Researcher: What surface does this minibinder cover on the acyl carrier protein AcpXL from Brucella suis biovar 1? Here are the sequences.

Target: MSSTFDKVADIIAETSEIDRDTITPESHTIDDLGIDSLDFLDIVFAIDKAFGIKIPLEQWTQEVNEGKVPTEEYFVLKNLCAKIDELVAAKKG

Starting binder: SSEEEERLEELKDALQDTVRAAKRVKRRLEELERERNLPIPTEGIENALRSGRRRLGSPDALRAFPDVERVQRKVEALEREVERLEQ

Predicted structure:
């Protein structure tokens, strides 16, 4: 059974023409992988579909812009995957 | 209804397709800006696409179809302009 990270990394590679081998749990989607806002929006659509969730991207972005949450909490892959797991668990409840 | 669910899925697909088209055009625009110093802003299109995705979670999601179609036409028009400038 593949992990949330493996599924997300596969989505990123397929969606954004980024070599799968360069994607690690420590990768920052913007700073390390160079994913821009349109790339990330495309990836979020694919994640929503793959996991049956709806990532609240505008809320996350606003929280970061307001200084309530550091950018790493949403946009470093291991942390993003933890948030996805939380959203998946919430949908099952 | 099943018709509403099917229409919503069509809207999601159209919006995602439009995002992907915008990505391709933006990449080409960035090359033109670098090579010929011709900046063409895409922020308005990007904002409209982001807003469209946000509306997919609302009870009135299907009312976003005309806005998505409008953004789609803008992206297509921009793509034609990029093709012209690349020649």

Modeller: It covers a mostly helical face, where the target's hydrophobic Leu38, Leu41, Val44 and Phe45 lie among the acidic Asp36, Asp39, Asp42, Asp48 and Glu58. The 87-residue binder lays its first two helices across this face. All the structures and binding outcomes here are computed, and none is measured. Each candidate is compared with the template, meaning the best design so far.

Researcher: What does K12R do in the binder's first helix?

Modeller: It is expected to help greatly. Lys12 only grazes the target's Phe45, whereas arginine rests against Phe45 and Lys49 and hydrogen-bonds to the Phe45 backbone. The binder's Glu9 also gains a salt bridge to Lys49. These gains seem to outweigh the like charges now side by side and the packing lost by the binder's Arg50 and Leu56. This candidate becomes the template.

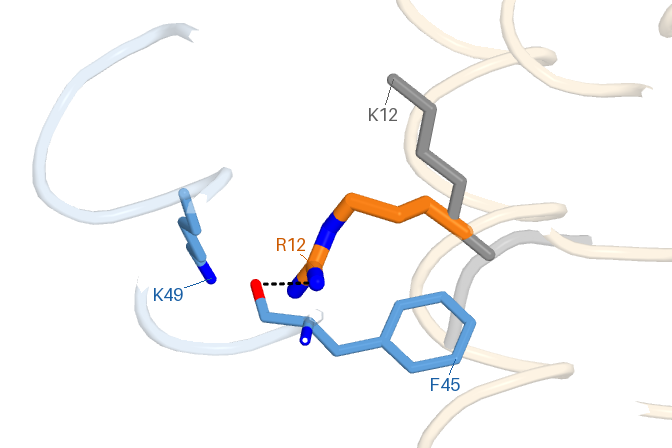
K12R beside target Phe45 and Lys49, with the old side chain gray, the new one orange and target residues blue. The close-ups each come from a single predicted structure, whose polar contacts are dashed; only those that persist from model to model count as bonds in the text.

Researcher: And E46D, in the second helix?

Modeller: That is expected to hurt badly. Glu46 hydrogen-bonds to the target's Ser37 and lies against Leu38, and with aspartate the binder has no reliable predicted placement. The charge is unchanged, so the shorter side chain may hold it in an unsuitable spot.

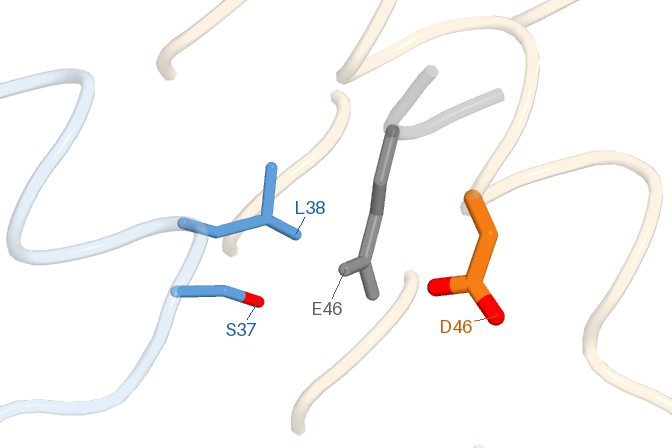
E46D overlaid on the template's pose, near target Ser37 and Leu38.

Researcher: How about S1N at the binder's tip with R53A in the second helix?

Modeller: The pair is expected to hurt severely. Ser1 has no lasting target contact, but Arg53 lies across the target's Leu41, Val44 and Phe45, forms a salt bridge with Asp48 and hydrogen-bonds to the Ile55 backbone. No convincing complex remains. Alanine's lack of reach is the likelier cause, though the edits are not separated.

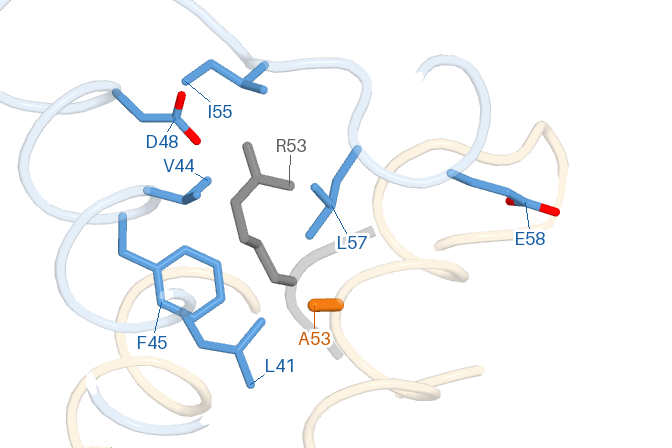
R53A among target Leu41, Val44, Phe45, Asp48 and Ile55.

Researcher: What of R54K in the second helix with A64L in the third?

Modeller: Together they are expected to help, and both enter the template. The binder's residue 54 touches the target's Glu58 either way, and residue 64 has no steady contact before or after. The binder's Leu56 regains its packing against target Phe45, but the contacts do not show which edit is responsible.

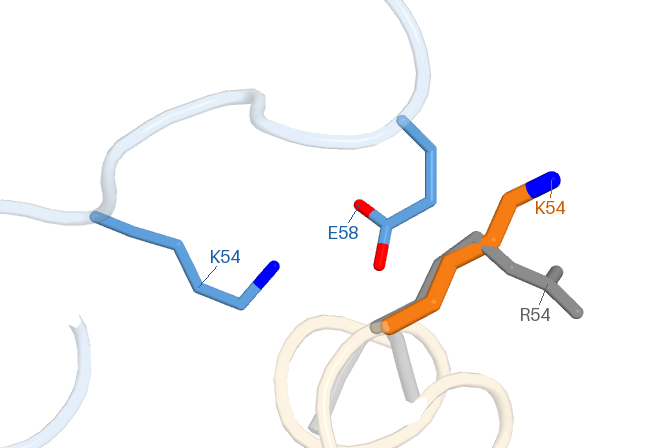
The binder's R54K near target Lys54 and Glu58.

Researcher: Suppose Q16R, in the first helix, comes with R53W?

Modeller: This candidate is expected to hurt a great deal, and its placement is uncertain. Gln16 hydrogen-bonds to the side chain and backbone of the target's Asp42 and touches Phe45, while the binder's Arg53 now pairs with target Asp48 and Glu58. Either bulkier replacement could upset those polar contacts.

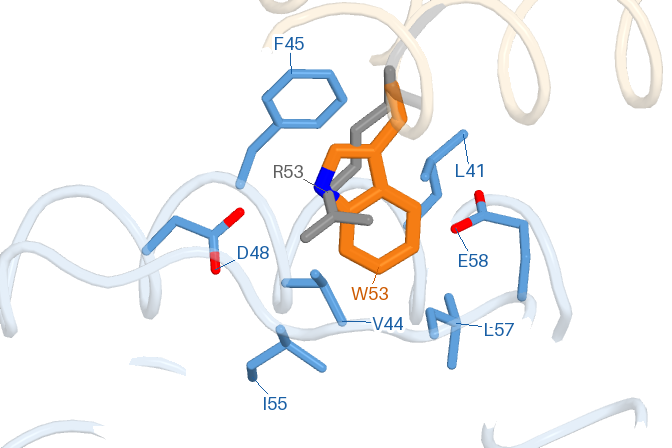
R53W overlaid on the template's pose, near target Leu41, Phe45, Asp48 and Glu58.

Researcher: How does K23I fare in the first helix?

Modeller: It is expected to hurt heavily. Lys23 forms salt bridges with the target's Asp39 and Asp42, hydrogen-bonds to the Thr15 backbone and leans on Leu38. Isoleucine gives no dependable pose, probably because a nonpolar side chain leaves that acidic patch without its partner.

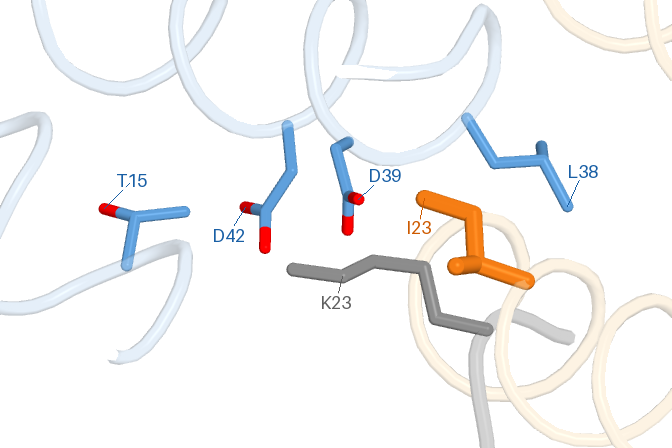
K23I overlaid on the template's pose, near target Thr15, Leu38, Asp39 and Asp42.

Researcher: What about E46M with K54Y?

Modeller: These are expected to hurt badly, leaving the complex unresolved. Methionine cannot reproduce glutamate's hydrogen bond to the target's Ser37, and tyrosine removes a positive charge beside the target's Glu58. Either could contribute.

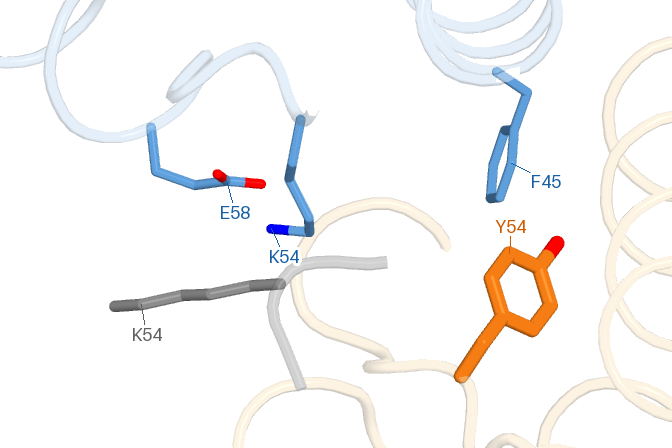
The binder's K54Y overlaid on the template's pose, near target Phe45, Lys54 and Glu58.

Researcher: And R53W by itself?

Modeller: Alone, it is expected to hurt greatly. Tryptophan touches the target's Leu41 and Leu57, but gives up arginine's salt bridges, its hydrogen bond to Ile55 and its packing against Val44 and Phe45. The binder's Arg12 and Lys26 lose some packing too. Hydrophobic bulk apparently cannot replace that mix of polar and nonpolar contacts.

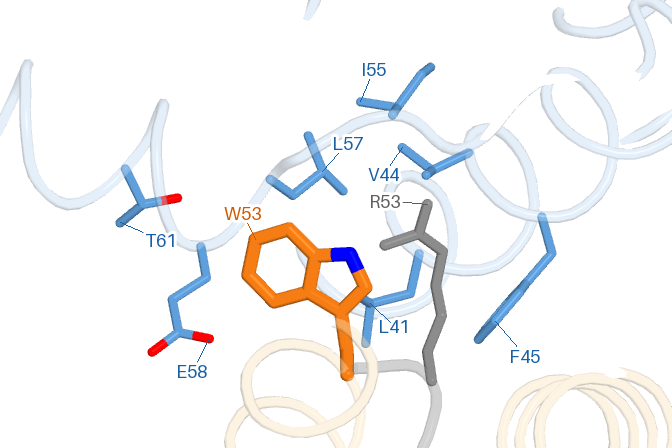
R53W among target Leu41, Val44, Phe45, Ile55 and Leu57.

Researcher: What happens with L49T in the second helix?

Modeller: It is expected to hurt severely, with no trustworthy pose. Leu49 only brushes the target's Leu38 and Leu41, so the contacts do not explain a loss this large. A smaller, polar, beta-branched residue might support the binder's helix less well.

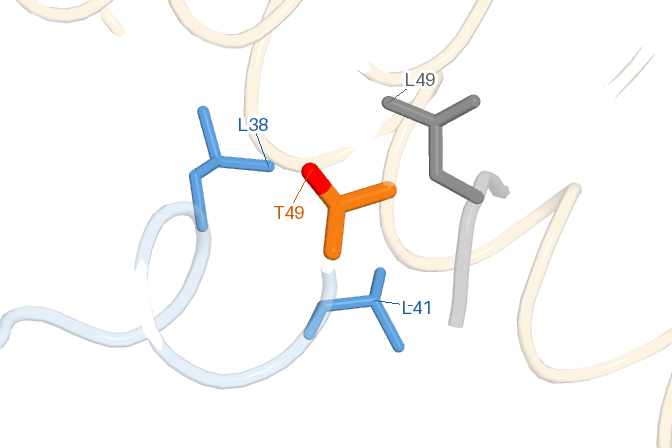
L49T overlaid on the template's pose, near target Leu38 and Leu41.

Researcher: Take Q16K together with G57E, in the second helix.

Modeller: That combination is expected to hurt a lot, and the binder finds no clear position. Lysine may not reproduce Gln16's hydrogen bonds to the target's Asp42. Gly57 just grazes the target's Lys54, where a full side chain could be crowded. Neither explanation is isolated.

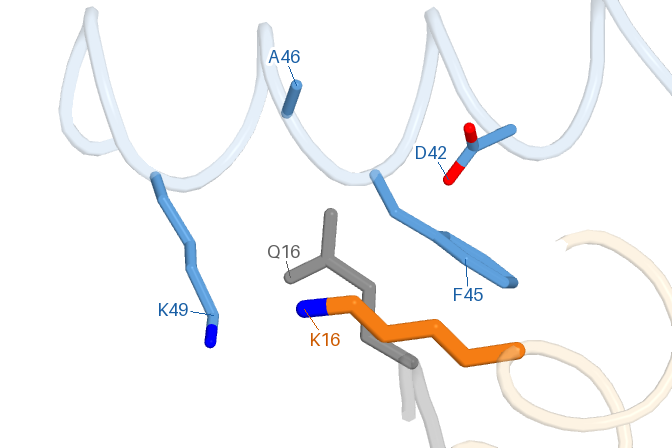
Q16K beside target Asp42, Phe45, Ala46 and Lys49.

Researcher: What do K26S, in the first helix, and L49S do?

Modeller: They are expected to hurt heavily. In the template, Lys26 pairs with the target's Asp36 and rests on Leu38, which the binder's Leu49 also brushes. Serines offer neither the charge nor the hydrophobic bulk, which may be why no firm pose emerges.

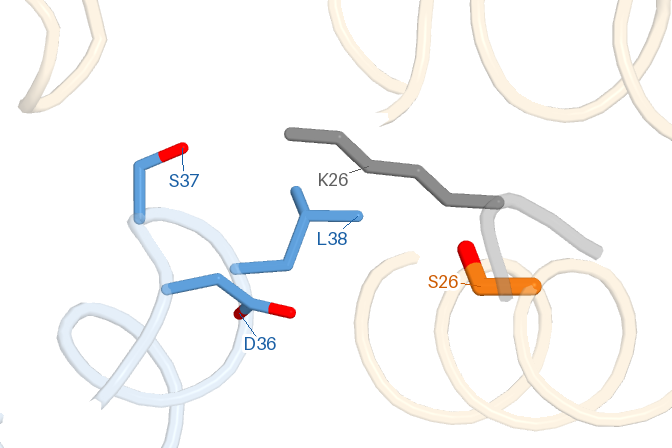
K26S beside target Asp36, Ser37 and Leu38.

Researcher: And Q16R with K23R?

Modeller: The two are expected to hurt badly, with no reliable complex. The binder's Gln16 and Lys23 both converge on the target's Asp42. Arginines suit its charge, but their broad ends may not fit the same geometry. Each edit's share is unknown.

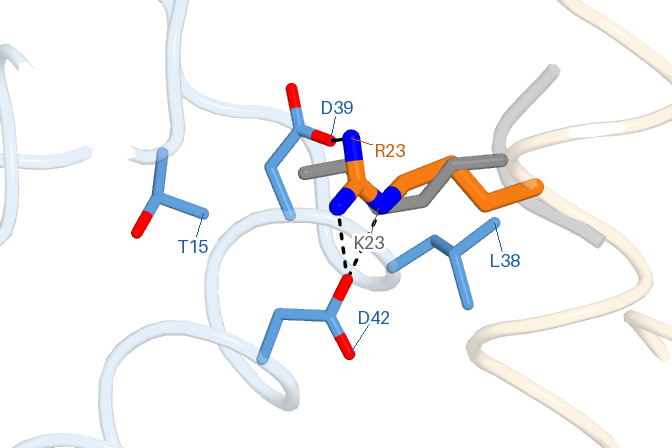
K23R beside target Thr15, Leu38, Asp39 and Asp42.

Researcher: What about R53Y with K54R?

Modeller: This pair is expected to help, and both carry forward. Tyr53 keeps arginine's contacts with the target's Leu41, Val44, Phe45 and Ile55, and trades the salt bridges for a hydrogen bond to Asp48. It adds packing against target Asp48, Lys54 and Leu57, and its backbone hydrogen-bonds to that lysine, which no longer faces a positive residue 53. The binder's restored Arg54 takes over the salt bridge to target Glu58. The edits plausibly complement each other, although the binder's Arg12 loses its hydrogen bond to Phe45 and its contact with Lys49.

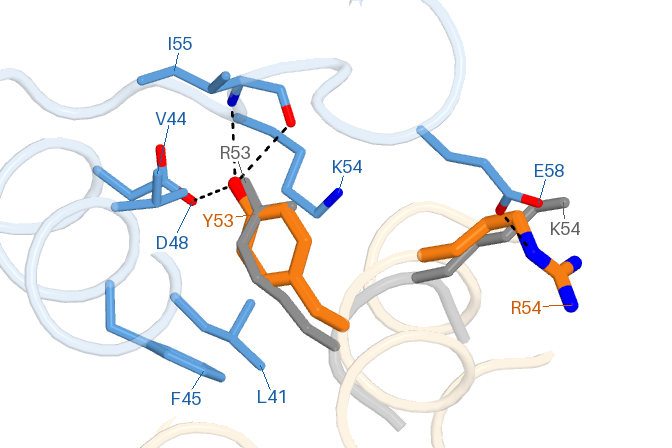
The binder's R53Y and K54R among target Leu41, Phe45, Asp48, Lys54 and Glu58.

Researcher: How do D13E, in the first helix, and Y53K compare with that template?

Modeller: They are expected to hurt greatly, and the placement becomes doubtful. Asp13 hardly reaches the target's Lys49, so suspicion falls more on losing the tyrosine's broad packing and putting a positive charge back near the target's Lys54.

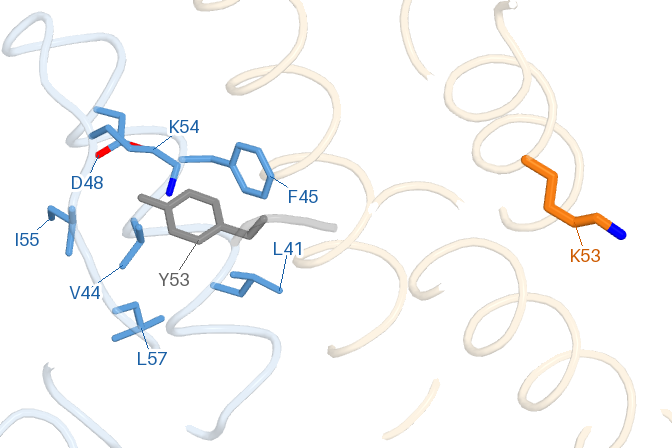
Y53K overlaid on the template's pose, near target Leu41, Phe45, Asp48 and Lys54.

Researcher: And E46D with L56G, both in the second helix?

Modeller: This candidate is expected to hurt severely and has no settled pose. Aspartate at 46 is already unfavorable alone in an earlier template. Glycine also removes the side chain that meets the target's Phe45 and may loosen the helix, but any added cost is unclear.

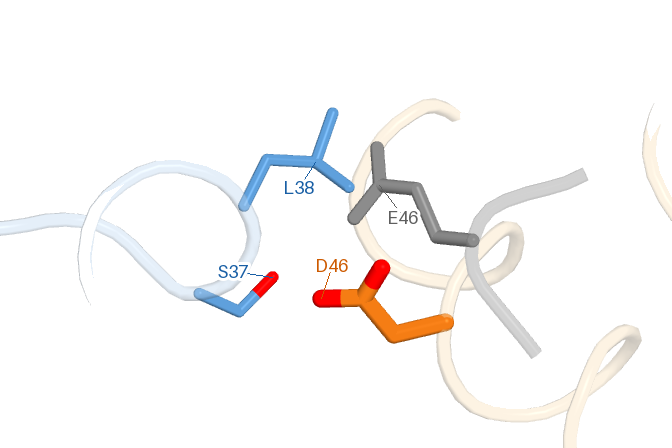
E46D overlaid on the template's pose, beside target Ser37 and Leu38.

Researcher: What does E46S do?

Modeller: It is expected to hurt, though not drastically. Serine loses the hydrogen bond to the target's Ser37 and only skims Leu38, and a regained salt bridge from the binder's Lys26 to target Asp36 does not compensate. A short neutral side chain may be easier to accommodate here than aspartate's misplaced charge.

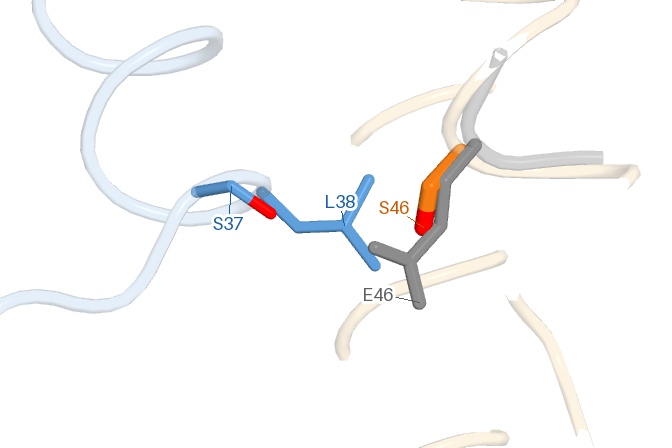
E46S beside target Ser37 and Leu38.

Researcher: How about Y53H with S58N, in the loop after the second helix?

Modeller: They are expected to make little difference, so the template stays. Histidine still lies against the target's Leu41, Val44 and Phe45 and hydrogen-bonds to Asp48 and Lys54, though the Ile55 and Leu57 contacts go. The binder's Arg50 picks up target Glu58, while its residue 58 makes no steady contact in either form. A smaller polar ring appears to do much of tyrosine's job.

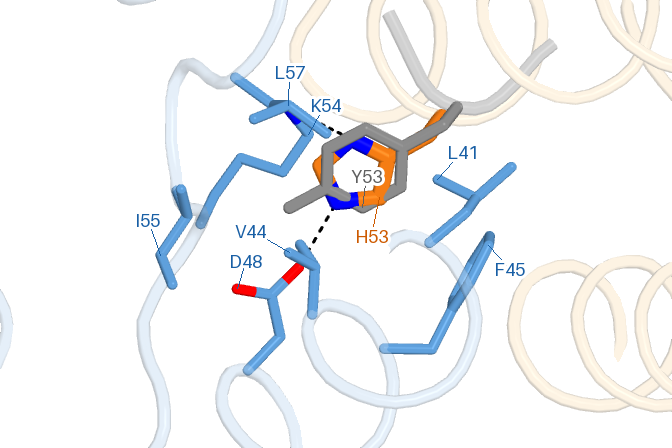
Y53H among target Leu41, Val44, Phe45, Asp48 and Lys54.

Researcher: What follows from L49V with Y53M?

Modeller: These edits are expected to hurt a great deal, leaving no credible pose. Methionine lacks tyrosine's hydrogen-bond donor for the target's Asp48. Valine, near target Leu38 and Leu41, is beta-branched like the unfavorable threonine, so both edits may matter.

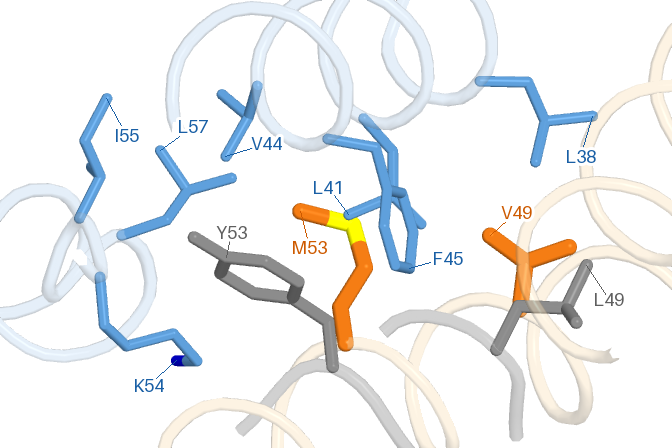
Y53M and L49V overlaid on the template's pose, near target Leu38, Leu41, Val44 and Phe45.

Researcher: And L15A in the first helix with R50P in the second?

Modeller: They are expected to hurt badly, and the binder cannot be placed with confidence. Alanine shortens a side chain that rests on the target's Phe45. Arg50 scarcely meets target Ser37 and Leu41, but proline could distort the binder's helix.

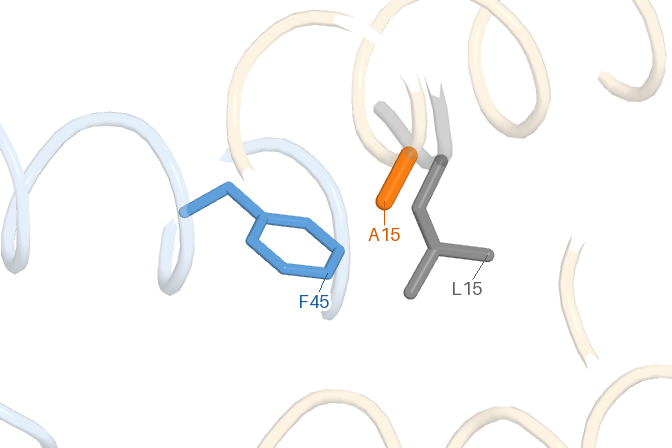
L15A beside target Phe45.

Researcher: Which design comes out best overall?

Modeller: The one carrying K12R, R53Y and A64L, with residue 54 back at arginine. It is predicted to be far better than the start, with a confidently modelled interface.

Its sequence is: SSEEEERLEELRDALQDTVRAAKRVKRRLEELERERNLPIPTEGIENALRSGYRRLGSPDALRLFPDVERVQRKVEALEREVERLEQ

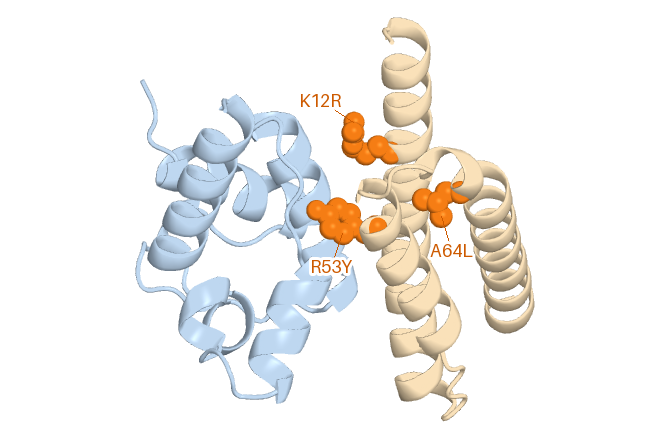
The whole final complex, with the target pale blue, the binder pale orange and side chains that differ from the start as orange spheres.

Researcher: So what does this target want from a binder?

Modeller: The predictions favor covering its hydrophobic center while pairing the acids around it. On the binder's first helix, that means arginine rather than lysine at 12, joining Leu15 and Gln16 against target Phe45. The binder's Val19 covers target Leu41, its Gln16, Arg20 and Lys23 engage target Asp42, and its Lys23 and Arg27 meet target Asp39.

On the second helix, they favor glutamate at 46 to reach target Ser37, leucines at 49 and 56, and a positive residue at 54 beside target Glu58. Position 53 does best with a polar ring, tyrosine or apparently histidine, that both packs and hydrogen-bonds to target Asp48.

They disfavor isoleucine at 23, shorter side chains at 46, threonine at 49 and tryptophan at 53. On the weaker evidence of paired edits, they also argue against positive residues at 16, against alanine, lysine or methionine at 53, and against adding glycine or proline to the second helix.